# Side-chain swaps in a minibinder against an OmpR/PhoB-type domain

The target is an OmpR/PhoB-type domain-containing protein from Xanthobacter.

Target sequence: MATEVERLREENDLLRLRVEELEGLLLNADLPPSLGLSRTAGRVLSLLLARTIVTKEAVMTALYSIAVEDPPDDKIVAAFIFSLRRKLAPHGVAIHSKVGRGAPGYWITNEDKAKVRALS

Starting binder: PSALEKYKLLSKMKTLILLMIADLAAQPEPNDDMGDVLDDMVEAVEDMMDNGVSDEGKARLSSLADQLGDEFGDQFTDDMADDYARMRSLLKQL

Every structure here, and every gain, loss or tie in binding, is computed rather than measured.

## 1. L19Y

Does the swap L19Y reduce the starting binder's predicted affinity for the target?

No, it raises it greatly. On the binder's first helix, L19 rests against target K75 and I76. Tyrosine keeps those contacts, reaches target P72 and D73, and hydrogen-bonds to the D73 backbone. A broader ring with a polar tip probably explains the gain. This variant becomes the parent, the best design so far, on which further swaps are made.

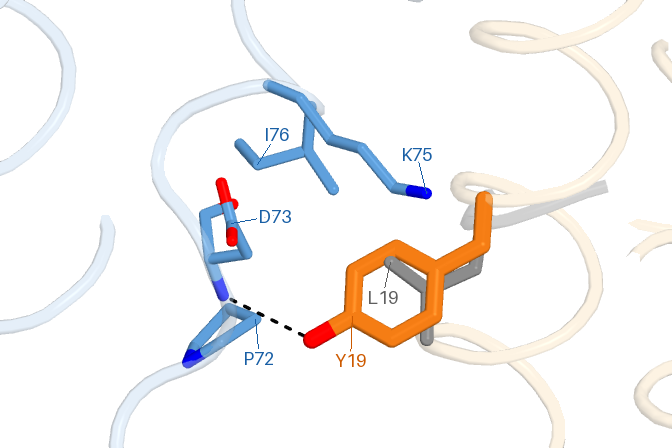
L19Y beside target P72, D73, K75 and I76, with the old side chain gray, the new one orange and target residues blue. Throughout, dashed lines are the polar contacts of just the one model drawn; a bond that most other predictions lack is treated as absent in the text.

## 2. D36L

Can you tell whether D36L compromises binding?

Predicted binding is intact, though no better, so the parent stays. On the binder's second helix, leucine trades a salt bridge with target R86 for packing against it, and binder D32 loses its backbone hydrogen bond to that arginine. The packing may offset these losses.

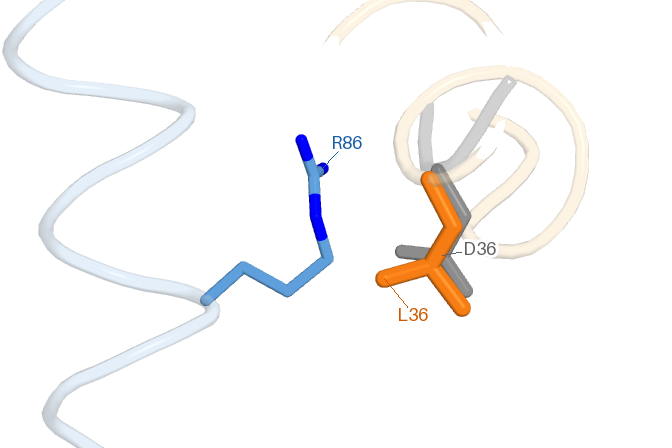
D36L beside target R86.

## 3. K92A

How does binding shift, if at all, with K92A?

No real shift is predicted, and the parent keeps K92. This position lies on the binder's fourth helix, where neither lysine nor alanine makes lasting contact with the target.

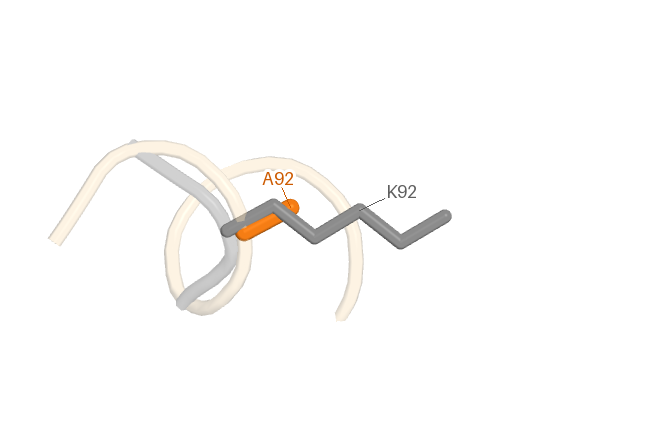
K92A, with no target residue near enough to draw.

## 4. G35D

Would the binder bind better or worse after G35D?

Far worse, by prediction, and the swap is dropped. G35, on the binder's second helix, only grazes target R86. Aspartate forms a salt bridge with R86 and presses against it and target F82. However, binder I21 and L24 lose contact with F82, and binder D32 exchanges its backbone hydrogen bond to R86 for packing. The added side chain seems to crowd its neighbors, despite its complementary charge.

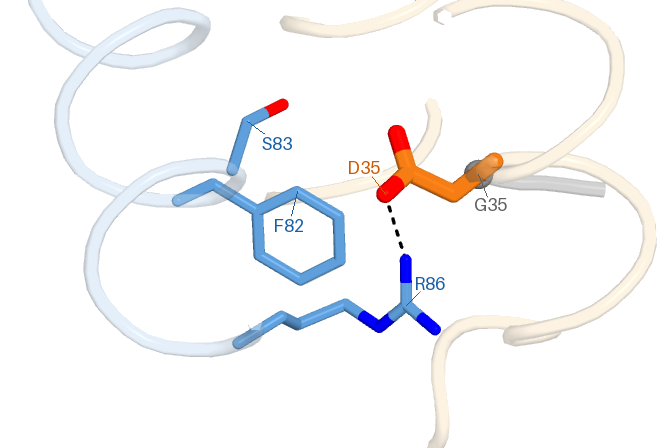
G35D beside target F82, S83 and R86.

## 5. K14T

Does the K14T variant bind the target more tightly than the parent?

No, modelled binding is essentially unchanged, and K14 stays. This lysine on the binder's first helix hydrogen-bonds to target T40 but lies near the positive charge of target R39. Threonine gives up both the bond and the repulsion, which may roughly cancel. Binder L18 also picks up contact with target A79.

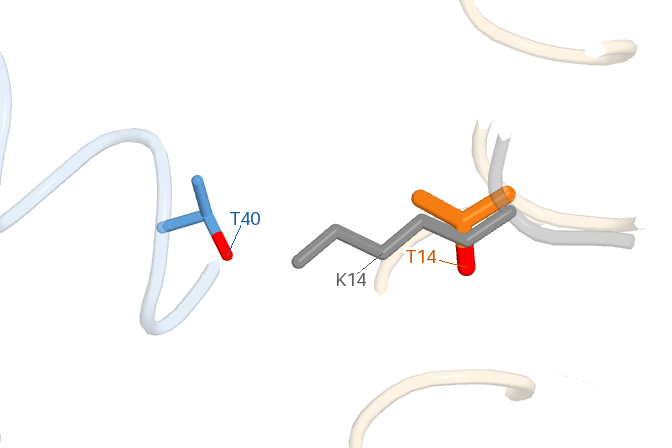
K14T beside target T40.

## 6. D32V

Does D32V reduce the binder's affinity?

No, computed affinity stays about level, and the parent is retained. D32, on the binder's second helix, holds target R86 through a salt bridge and a hydrogen bond from its own backbone. Valine merely brushes R86. The loss may be tolerable because binder D36 and D39 also pair with that arginine.

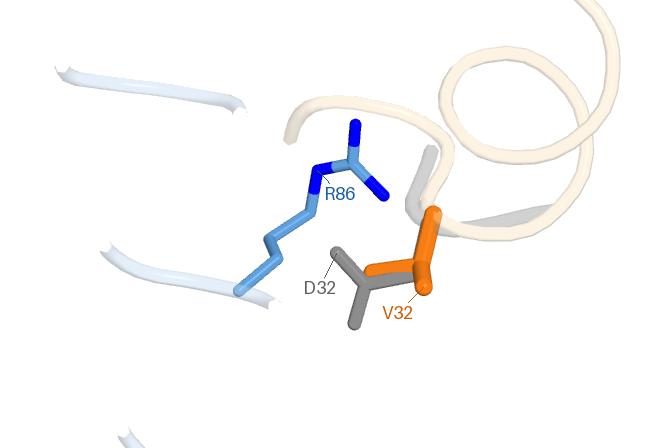
D32V beside target R86.

## 7. D32W

Does D32W compromise binding?

Yes, predicted binding is weaker, so the swap is set aside. Tryptophan keeps the backbone hydrogen bond to target R86, loses the salt bridge, and lies against target F82 and R86. Valine loses the charge without penalty, so bulk is the likelier problem, although the contacts do not show why.

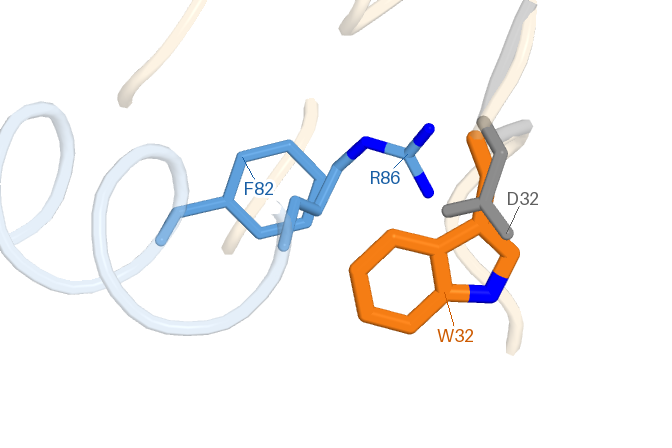
D32W beside target F82 and R86.

## 8. G35N

Which way, if any, does binding move with G35N?

It moves sharply downward in the prediction, and the parent keeps G35. Where glycine hardly meets the target, asparagine presses on target F82 and R86. Binder I21 and L24 again lose F82, and binder D50 stops packing against target R39, though binder E46 gains a hydrogen bond to target S38. Charged and neutral replacements both fare badly, suggesting a lack of room.

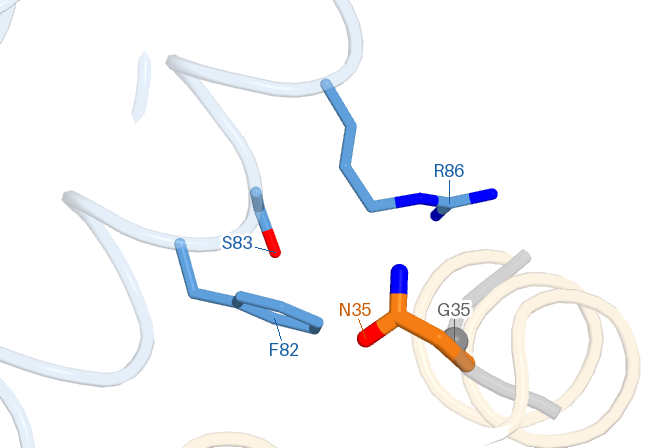
G35N beside target F82, S83 and R86.

## 9. D50E

Would binding be better or worse after D50E?

Neither; it is expected to be similar, and the parent stands. On the binder's second helix, D50 lies against target R39 and forms a salt bridge with it. The longer glutamate meets target L25 instead, apparently an even exchange.

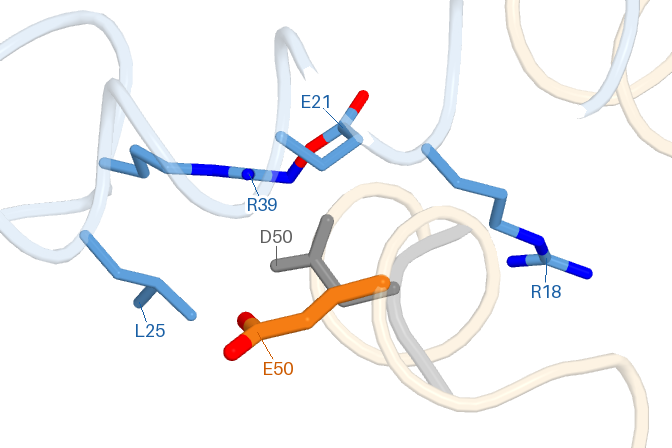
D50E beside target R18, E21, L25 and R39.

## 10. Y7F

Does the Y7F variant hold the target more tightly than the parent?

No, computed binding is much the same, so Y7 remains. On the binder's first helix, either ring rests on target L17, and phenylalanine also touches target E21. The tyrosine hydroxyl appears to contribute little here.

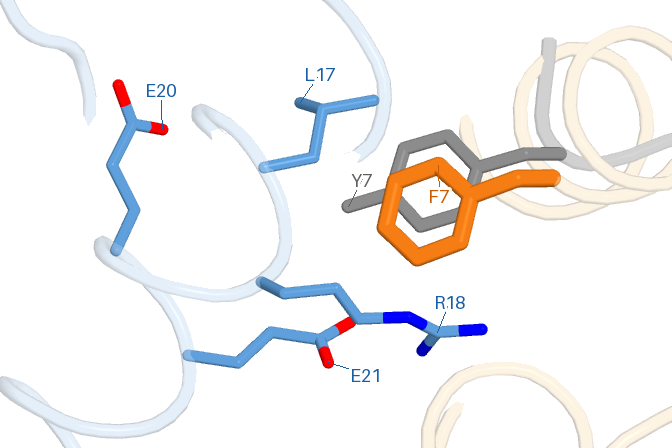
Y7F beside target L17, R18, E20 and E21.

## 11. L4I

Does L4I lower affinity for the target?

No, it leaves predicted affinity about as it is, and the swap is not kept. Near the start of the parent's first helix, L4 touches target E10. Isoleucine touches both E10 and target L14. These similarly sized hydrophobic side chains seem interchangeable here.

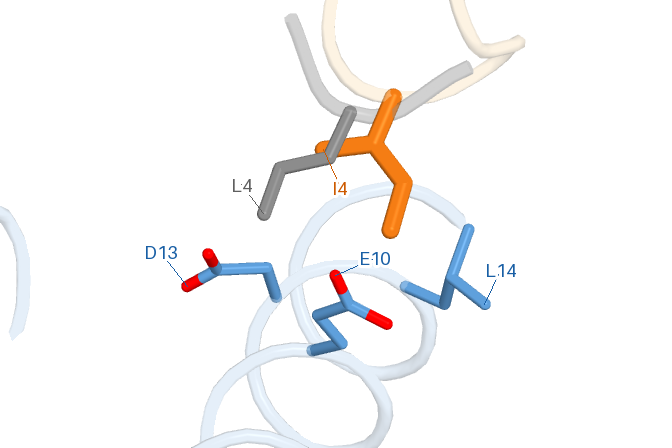
L4I beside target E10, D13 and L14.

## 12. A25G

Can you say whether A25G impairs binding?

Modelled binding holds steady, and the parent is unchanged. A25, on the binder's first helix, sits against target F82, which glycine scarcely reaches. New contacts may compensate: binder L18 and A22 meet target A79, and binder Y7 meets target E21.

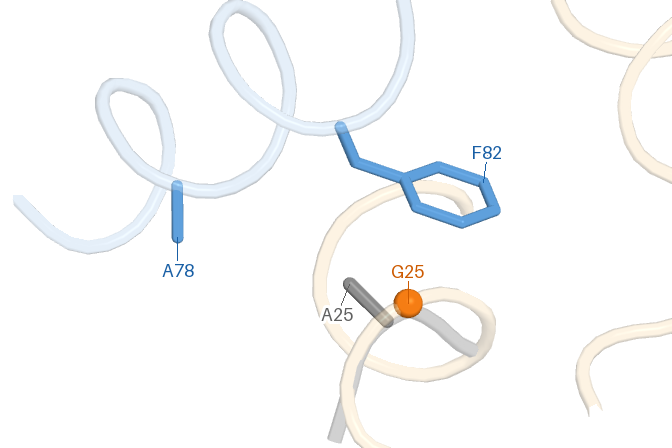
A25G beside target A78 and F82.

## 13. D32S

How does binding shift, if at all, with D32S?

It shows no clear shift in the prediction, and the parent keeps D32. Serine preserves the backbone hydrogen bond to target R86 but cannot form the salt bridge. As with valine, the charge at this position looks dispensable.

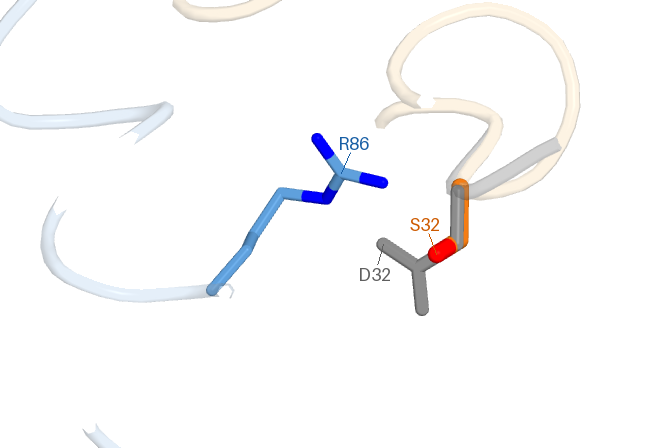
D32S beside target R86.

## 14. E43I

Would the binder bind better or worse after E43I?

Better, according to the prediction. In the parent, E43 on the second helix has no consistent target contact. Isoleucine settles against target L37 and S38, and binder E46 also comes to rest on S38. A compact hydrophobic side chain probably covers this target loop better than a flexible, charged one. This variant, carrying L19Y and E43I, becomes the parent.

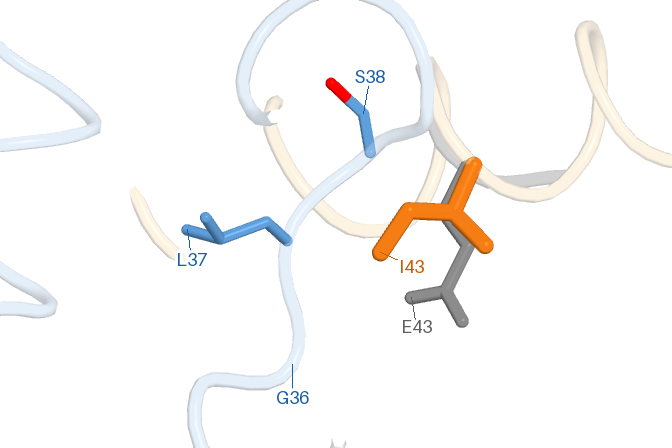
E43I beside target G36, L37 and S38.

## 15. I43F

Does the I43F variant bind more tightly than the new parent?

No, predicted binding is weaker, so I43 stays. Phenylalanine touches target L37 and S38 just as isoleucine does, so the contacts alone do not explain the drop. The larger, flat ring may fit the loop less well.

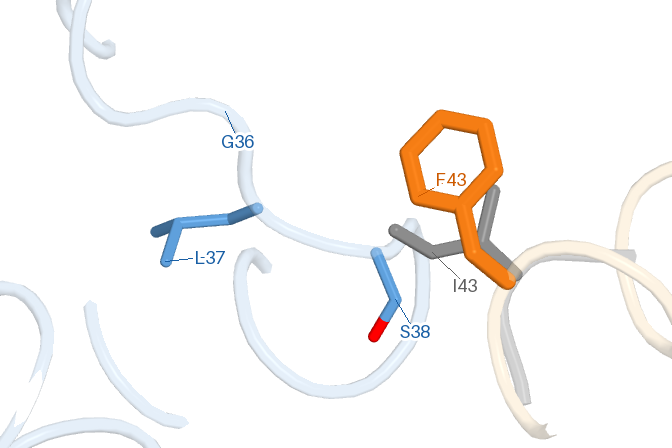
I43F beside target G36, L37 and S38.

## 16. D39T

Does D39T reduce the binder's affinity?

Yes, computed affinity falls steeply, and the swap is rejected. D39, on the binder's second helix, hydrogen-bonds to target S83 and forms a salt bridge with target R86. Threonine makes neither interaction, only skimming these residues and target G36. A carboxylate can engage a hydroxyl and an arginine together, which probably makes this aspartate hard to replace.

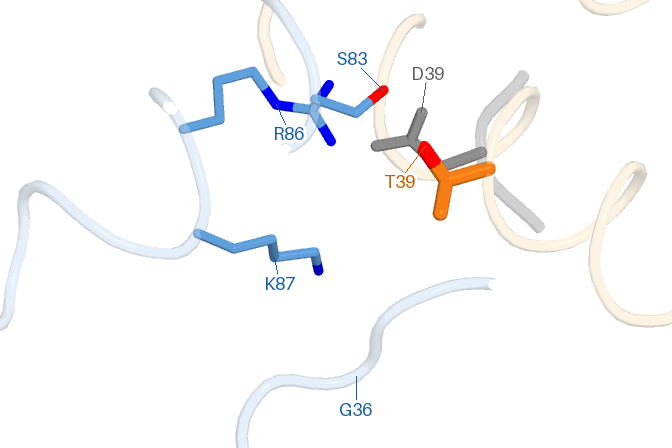
D39T beside target G36, S83, R86 and K87.

## 17. D32S with I43 in place

Does D32S compromise binding now that the parent carries I43?

No, predicted binding is about the same, and the parent stays. The salt bridge to target R86 goes, but serine hydrogen-bonds to it through both backbone and side chain. Binder Y7 gains contact with target L14 and E21, and the backbone of binder M49 hydrogen-bonds to target R18, with no evident net benefit.

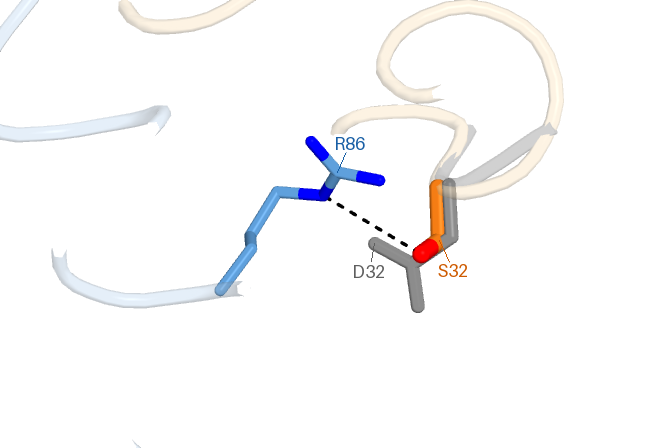
D32S beside target R86.

## 18. A25G with I43 in place

How does binding change, if at all, when this parent takes A25G?

It is expected to hold level, and A25 is retained. Removing the methyl group again leaves little contact with target F82, while binder L18 and A22 again meet target A79. The first helix may settle slightly to make up the difference.

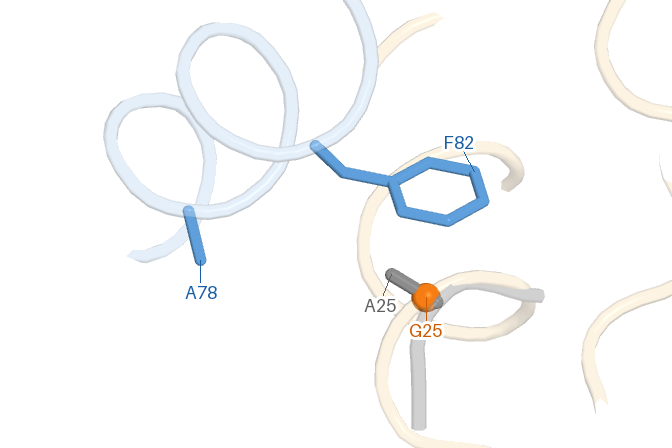
A25G beside target A78 and F82.

## 19. D50E with I43 in place

Would this parent bind better or worse after D50E?

Neither; modelled binding is similar, and D50 stays. Aspartate forms a salt bridge with target R39 while lying near the like-charged target E21. Glutamate keeps the bridge, rests against target L25 and R39, and hydrogen-bonds to E21 through its own backbone. Binder K14 also no longer sits close to R39. These changes look helpful, so the contacts leave the tie unexplained.

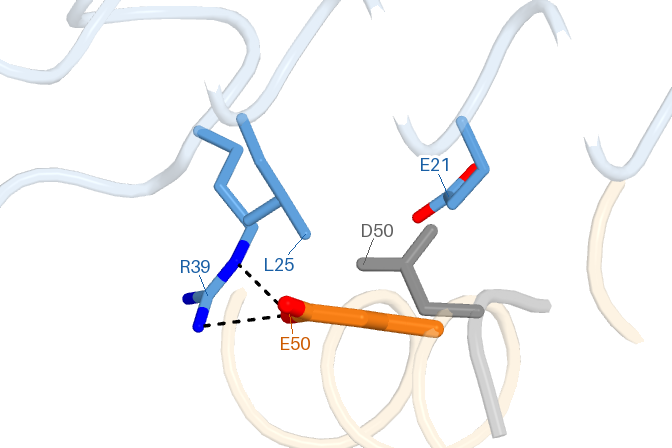
D50E beside target E21, L25 and R39.

## What the target wants from a binder

The best design overall carries L19Y and E43I. It is predicted to bind far better than the starting binder, with a confidently modelled interface.

Final binder: PSALEKYKLLSKMKTLILYMIADLAAQPEPNDDMGDVLDDMVIAVEDMMDNGVSDEGKARLSSLADQLGDEFGDQFTDDMADDYARMRSLLKQL

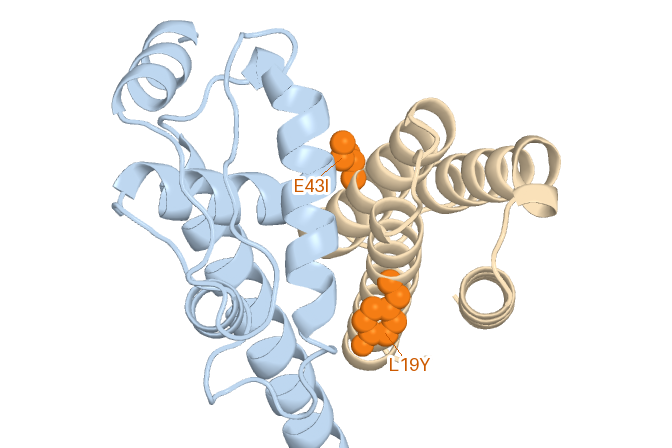
The whole final complex, with the target pale blue, the binder pale orange and the side chains from L19Y and E43I as orange spheres.

On the binder's first helix, the predictions favor tyrosine at 19, where it spans target P72, D73, K75 and I76 and hydrogen-bonds to the loop backbone. On the second helix, they favor glycine at 35 to leave room near target F82 and R86, aspartate at 39 to engage target S83 and R86, and a compact hydrophobic isoleucine at 43 against target L37 and S38.

Around these positions, binder L18, I21, L24 and P30 cover the hydrophobic target residues I76, A79, F80 and F82. Binder D23 pairs with target K75, and binder E46 hydrogen-bonds to target R39 and T40. No swap tests these residues, so their importance is inferred from the modelled structure alone. Binder positions 4, 7, 14, 25, 36, 50 and 92 tolerate the swaps tried, and 32 accepts serine or valine.

The predictions argue against adding a side chain at binder position 35, giving up the carboxylate at 39, or placing a bulky aromatic ring at 32 or 43, even when the swap keeps or adds contacts with the target.